# Nanobody substitutions at the surface of an orchid pathogenesis-related protein

The target was pathogenesis-related protein 1 from Orchidaceae.

Target sequence: MAKQMQLWLAAAAMLLAICEAELTTNATEQYLQPHNEARAAVGVAPLQWSRTLASKASTLAAHPPGSSSCDFFNETAYFNYGVNQAVAYVLDSPETVVKLWVEEGRRYYNYACNSCAAPEHKAECESYTQVVWRKTVKLGCGKGGCGKDGSHHICLYYPPGNVPGEKPY

Starting nanobody, numbered sequentially along the chain: QVQLQESGGGLVQAGGSLRLSCAASGNVDSIDSMGWYRQAPGKEREFVAGIRPDRPVYADSVKGRFTISRDNAKNTVYLQMNSLKPEDTAVYYCAAFTLFSENDYWGQGTQVTVSS

All structures and binding changes described here were predicted by a computational model, not measured.

## CDR3 and its neighbors

The first mutant, N103D in CDR3, left the modelled interaction essentially unchanged. Neither asparagine nor aspartate made steady contact with the target, so the new charge had no evident partner.

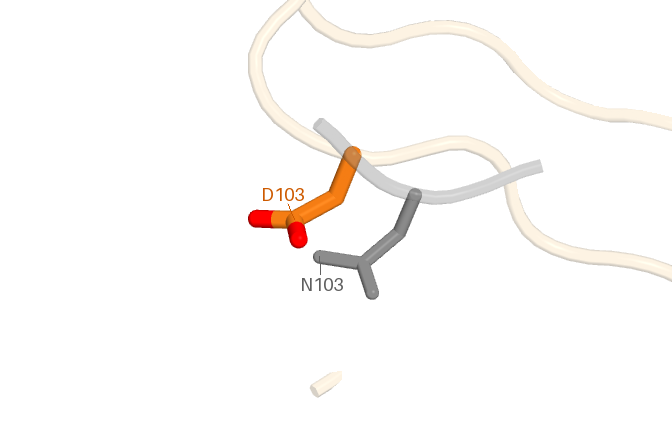
N103D, with no target residue near enough to draw; close-ups show old side chains in gray, new ones in orange and target residues in blue. Dashes in these pictures mark polar contacts in a single prediction; the text goes by what most predictions agree on, which may be fewer bonds.

With I51L+R55K+F100W+S101T, the modelled interaction became weaker. Binder residue 100 moved from target Y158 to target V137, T101 lost the serine's packing against target Y81, and K55 only brushed target P164, where the arginine had packed. L51, like the isoleucine, grazed target F79. The lost packing may have mattered, but no single substitution could be blamed.

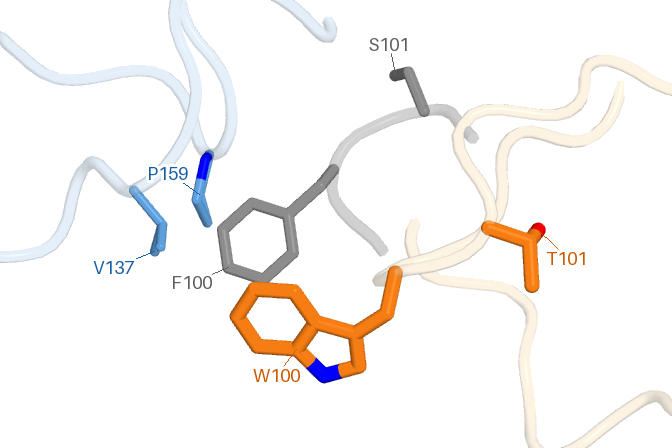
F100W and S101T near target V137 and P159, with the old binder laid onto the new pose.

F100L was computed to be neutral. The leucine kept the packing on target Y158, added packing on target K138 and formed a backbone hydrogen bond to Y158. An aromatic ring thus seemed dispensable here, and the starting sequence remained the working design.

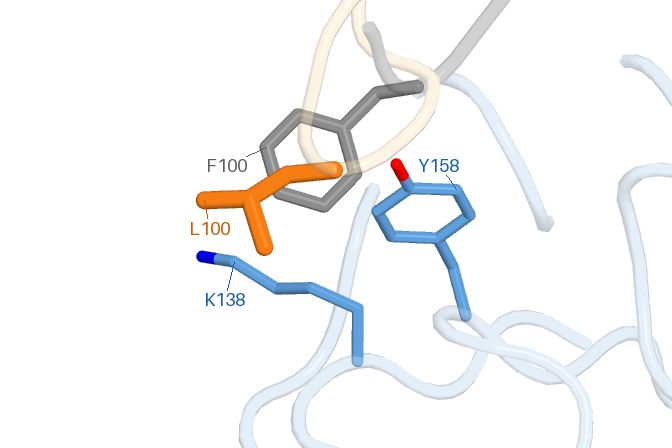
F100L beside target K138 and Y158.

## CDR1, CDR2 and the surface around target F79

S33M+M34F+R52V+A59N was computed to be highly unfavorable, and the binder could no longer be placed reliably. Binder S33 and R52 had both packed on target F79, with R52 also reaching target P160, whereas M34 had only grazed F79 and A59 had no steady contact. Remodelling the side chains around this ring may have spoiled the fit.

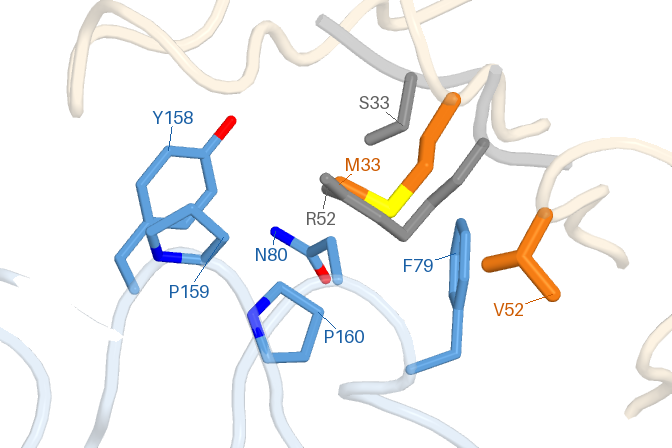
S33M and R52V with target F79, N80, Y158, P159 and P160.

The modelled interaction also grew much weaker with G50F+F100H+S101G+D104S, which gave no dependable binding orientation. The mutant replaced the binder residues that packed on target Y158 and Y81 and formed a salt bridge with target K56. It also put a large ring where a glycine had skimmed target F79. Either crowding or lost contacts could have been responsible.

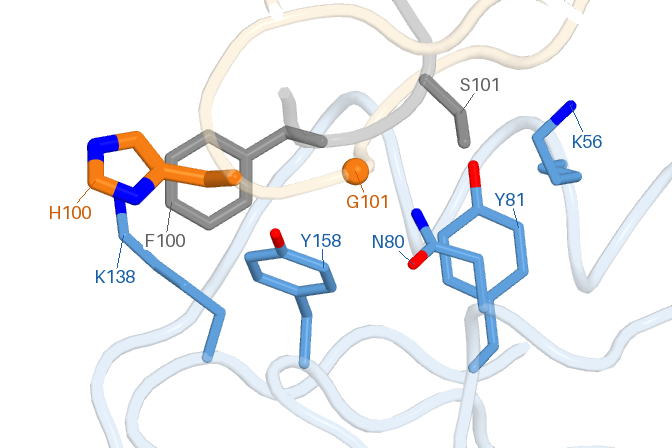
S101G and F100H with target K56, N80, Y81, K138 and Y158.

For S33A+G50K+R55A+L99I, the computed effect was again strongly unfavorable, leaving the binder's placement uncertain. S33 and R55 had packed on target F79 and P164, respectively, while L99 had lightly touched target Y158. As in the preceding mutant, binder G50 had been enlarged, hinting at limited room beside F79.

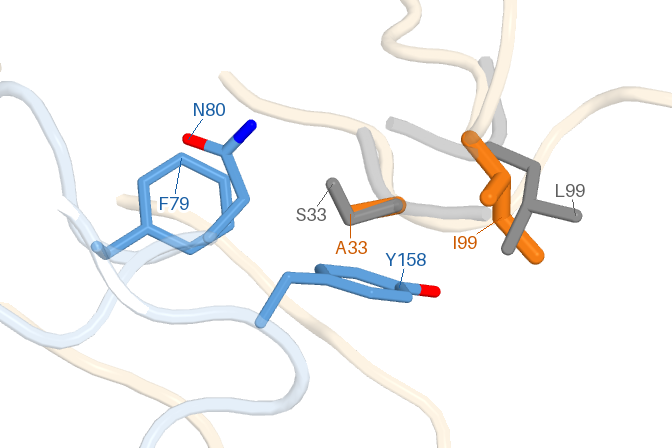
L99I and S33A near target F79, N80 and Y158, with the mutant laid onto the earlier design's pose.

S33Y made no appreciable difference to the modelled interaction and was not retained. The serine had packed on target F79, and the tyrosine also reached target N80, Y158 and P160. The site evidently had room for a ring, although broader contact brought no predicted gain.

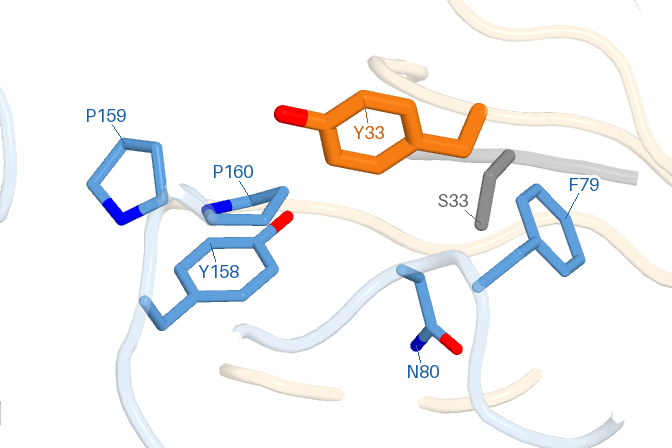
S33Y among target F79, N80, Y158, P159 and P160.

## CDR3 and the base of CDR2

F97W+F100Y+S101D+N103D made the modelled interaction stronger and became the working design. W97 kept the phenylalanine's packing on target F79 and N80 and added a hydrogen bond to target Y81. Y100 only brushed target K138 and Y158, D101 traded packing on Y81 for slight contact with Y158, and D103 still had no steady partner. Tryptophan, which combines a broad ring with a hydrogen-bond donor, was a plausible source of the gain, but it was not tested alone.

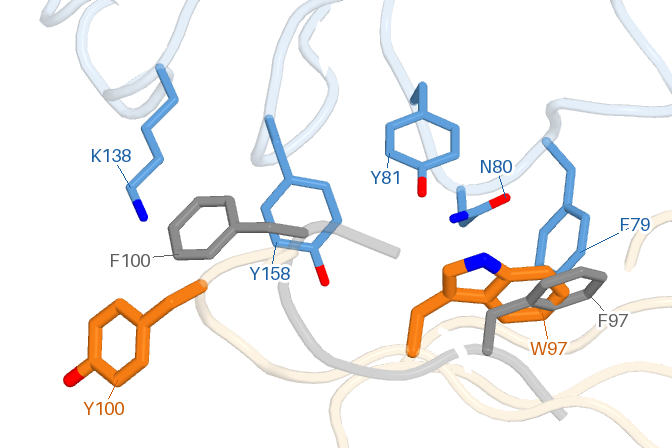
F97W and F100Y with target F79, N80, Y81, K138 and Y158.

I51F weakened the modelled interaction sharply, and no reliable complex emerged. The isoleucine had made only marginal contact with target F79, so lost contact hardly explained the result. The bulkier ring may instead have disturbed the packing that supports CDR2.

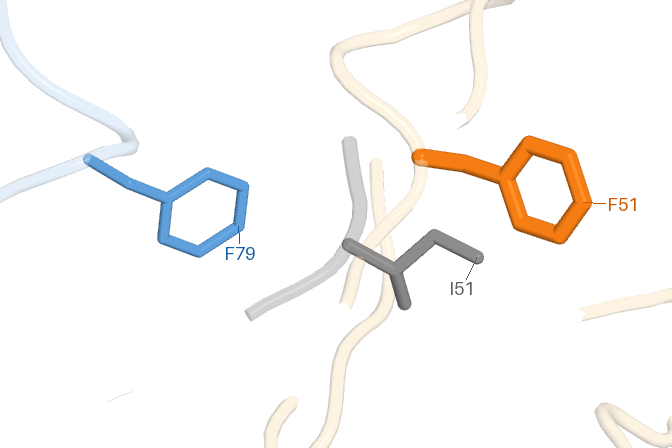
I51F near target F79.

Y58H+T98V+Y100L+D101E was computed to be unfavorable. Binder residue 98 lost its backbone hydrogen bond to target Y158, L100 shifted onto target V137, and E101 lacked steady contact. H58 grazed target T76 as the tyrosine had, and binder R55 gained packing on target P164. Because valine retains the same backbone groups, the lost bond suggested that the loop had moved.

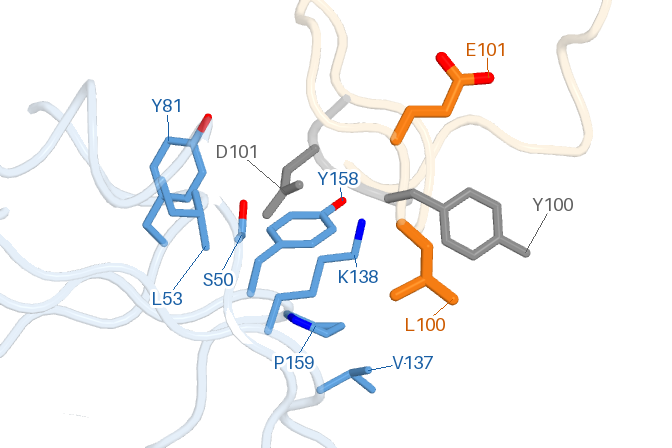
Y100L and D101E with target S50, L53, Y81, V137, K138, Y158 and P159.

With L99V, the modelled interaction held steady, and the leucine was kept. It had lightly touched target Y158, and the valine brushed both Y158 and P159, consistent with a peripheral position.

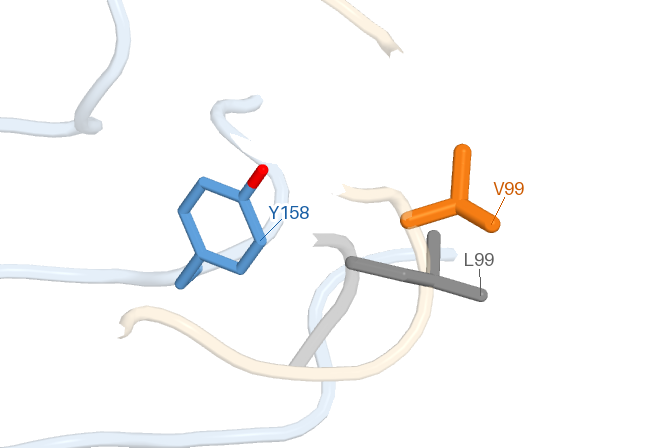
L99V beside target Y158.

## CDR2 and the target's C-terminal stretch

R52D was computed to be very unfavorable, with no trustworthy placement of the binder. The arginine had packed on target F79 and P160. A short, negatively charged aspartate was probably ill suited to lying against these nonpolar rings.

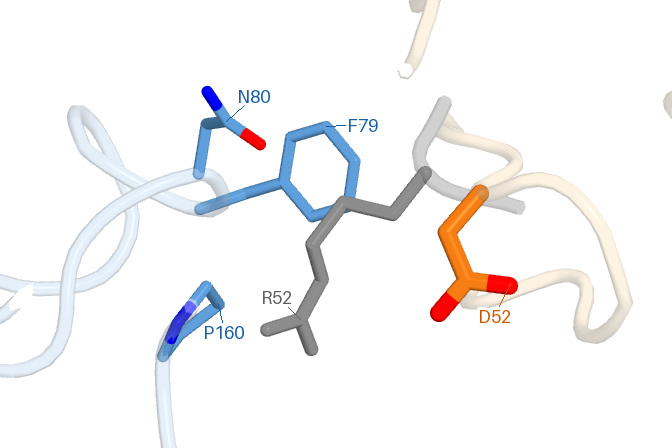
R52D with target F79, N80 and P160.

R52P+D54Y+R55A+Y100F had little net effect on the modelled interaction and was not adopted. Binder P52 still packed on target F79, though not P160, and Y54 packed on target V163 and P164, where the aspartate had only skimmed V163. A55 and F100 had no steady contact. Binder V57 gained packing on target T76, and D104 replaced W97 as the hydrogen-bond partner of target Y81. A positive charge at binder position 52 therefore seemed inessential, although the new contacts may have offset a loss.

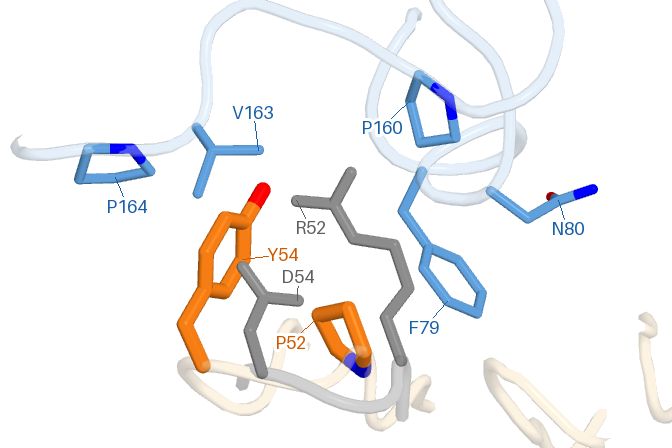
R52P and D54Y with target F79, N80, P160, V163 and P164.

On its own, R55K was computed to be neutral and was set aside. Both long, basic side chains only grazed target P164, so the exchange altered little.

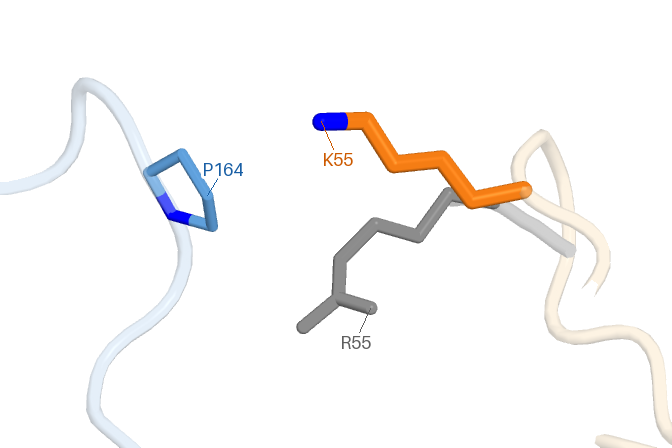
R55K near target P164.

G50Y+R52F+D54H+D101T left the modelled interaction far weaker and the binding orientation unresolved. It replaced binder R52, which had packed on target F79 and P160, and put a ring in place of G50, which had skimmed F79. D54 and D101 had only brushed target V163 and Y158, respectively. Crowding around F79 was a likely cause, though not an isolated one.

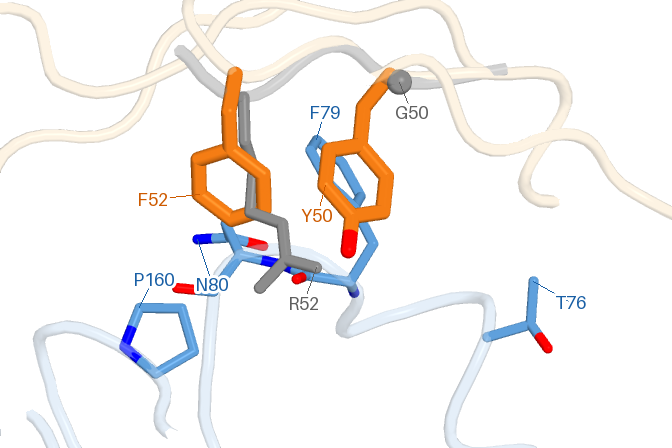
R52F and G50Y near target T76, F79, N80 and P160, with the mutant laid onto the earlier design's pose.

## The loops around target N80, Y81 and Y158

D32P+P53G+R55K+L99E was computed to be favorable and became the working design. The substituted residues themselves did little at the interface: P32 and E99 grazed target Y158 like their predecessors, E99 also brushed target P159, and G53 and K55 had no steady contact. However, the unchanged binder residues S33 and R52 gained hydrogen bonds to target N80, and S33 also packed against it. Adding a proline to CDR1 and removing one from CDR2 may have repositioned these neighbors.

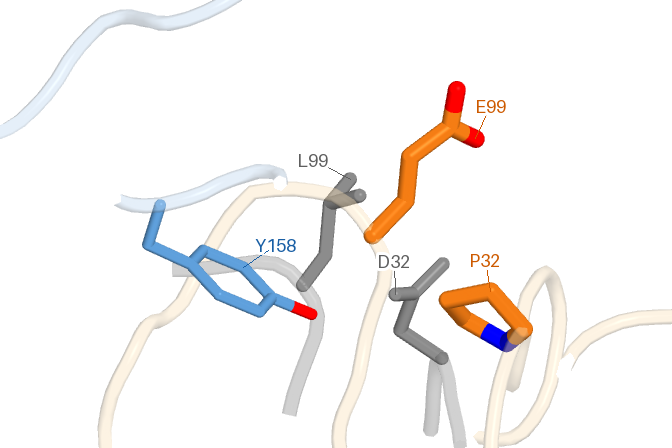
L99E and D32P beside target Y158.

The modelled interaction became stronger with D104P, which was carried forward. The aspartate had formed a salt bridge with target K56, whereas the proline only skimmed target Y81. Binder S33 also lost its packing on target N80, and binder Y37 lost its hydrogen bond to the backbone of target A77. These contacts did not explain the gain, but proline may have restrained CDR3 in a useful shape.

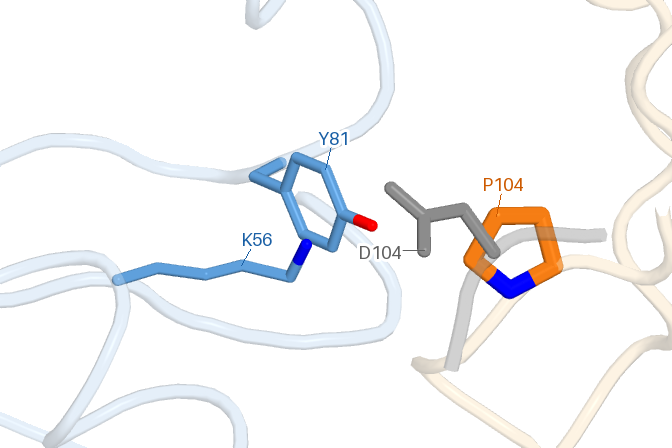
D104P with target K56 and Y81.

Y100W left the modelled interaction about as strong as before, and the tyrosine was kept. In place of light contact with target K138 and Y158, the tryptophan packed on target V137 and P159 and formed a backbone hydrogen bond to K138. As with F100L, extra contact at this position brought no predicted benefit.

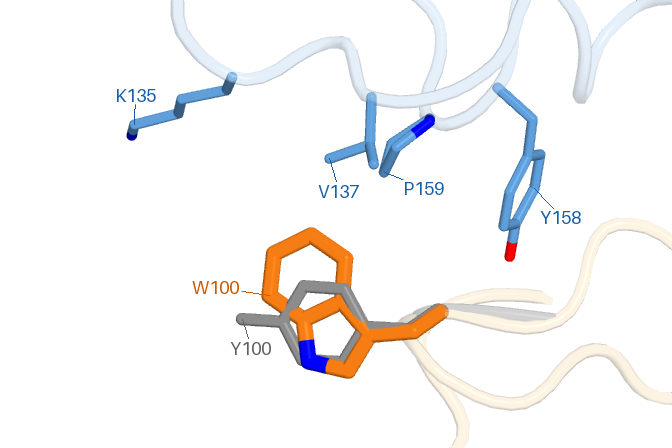
Y100W with target K135, V137, Y158 and P159.

## What the target asks of a binder

The best design combined F97W+F100Y+S101D+N103D, D32P+P53G+R55K+L99E and D104P. Its interface was predicted with confidence, and its modelled interaction was far stronger than that of the starting nanobody.

Final sequence: QVQLQESGGGLVQAGGSLRLSCAASGNVDSIPSMGWYRQAPGKEREFVAGIRGDKPVYADSVKGRFTISRDNAKNTVYLQMNSLKPEDTAVYYCAAWTEYDEDPYWGQGTQVTVSS

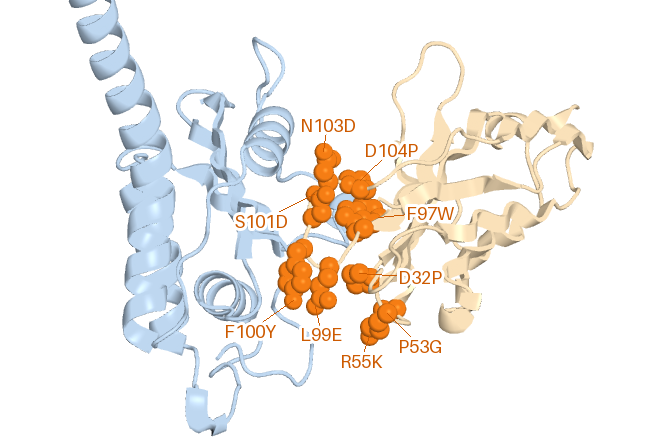
The final complex, with the target in pale blue, the binder in pale orange and side chains that differ from the start as orange spheres.

The predictions favored a binder that surrounded target F79 with nonpolar surface and supplied hydrogen bonds to the neighboring N80 and Y81. Binder F47, R52, V57 and W97 packed on F79, with F47 also covering target T76 and A77. The hydroxyl-bearing S33 and the long R52 bonded to N80, while the large aromatic W97 bonded to Y81 and packed on target Y158.

The rest of CDR3 covered the adjoining surface. Binder T98 made a backbone hydrogen bond to target Y158, and D103 packed on target T52. The acidic binder residue E102, never itself substituted, formed a salt bridge with target K138, a hydrogen bond to target S50 and a backbone hydrogen bond to target Y81, and packed against target T52, L53, K138 and Y158. At binder position 104, the predictions preferred proline to the salt-bridging aspartate.

The predictions argued against phenylalanine at binder position 51 and aspartate at 52. They also favored keeping glycine at 50, although larger residues there were tested only in combinations. Binder positions 33, 55, 99 and 100 tolerated alternatives, but enlarging the side chain at 33 or 100 added contact without strengthening the modelled interaction.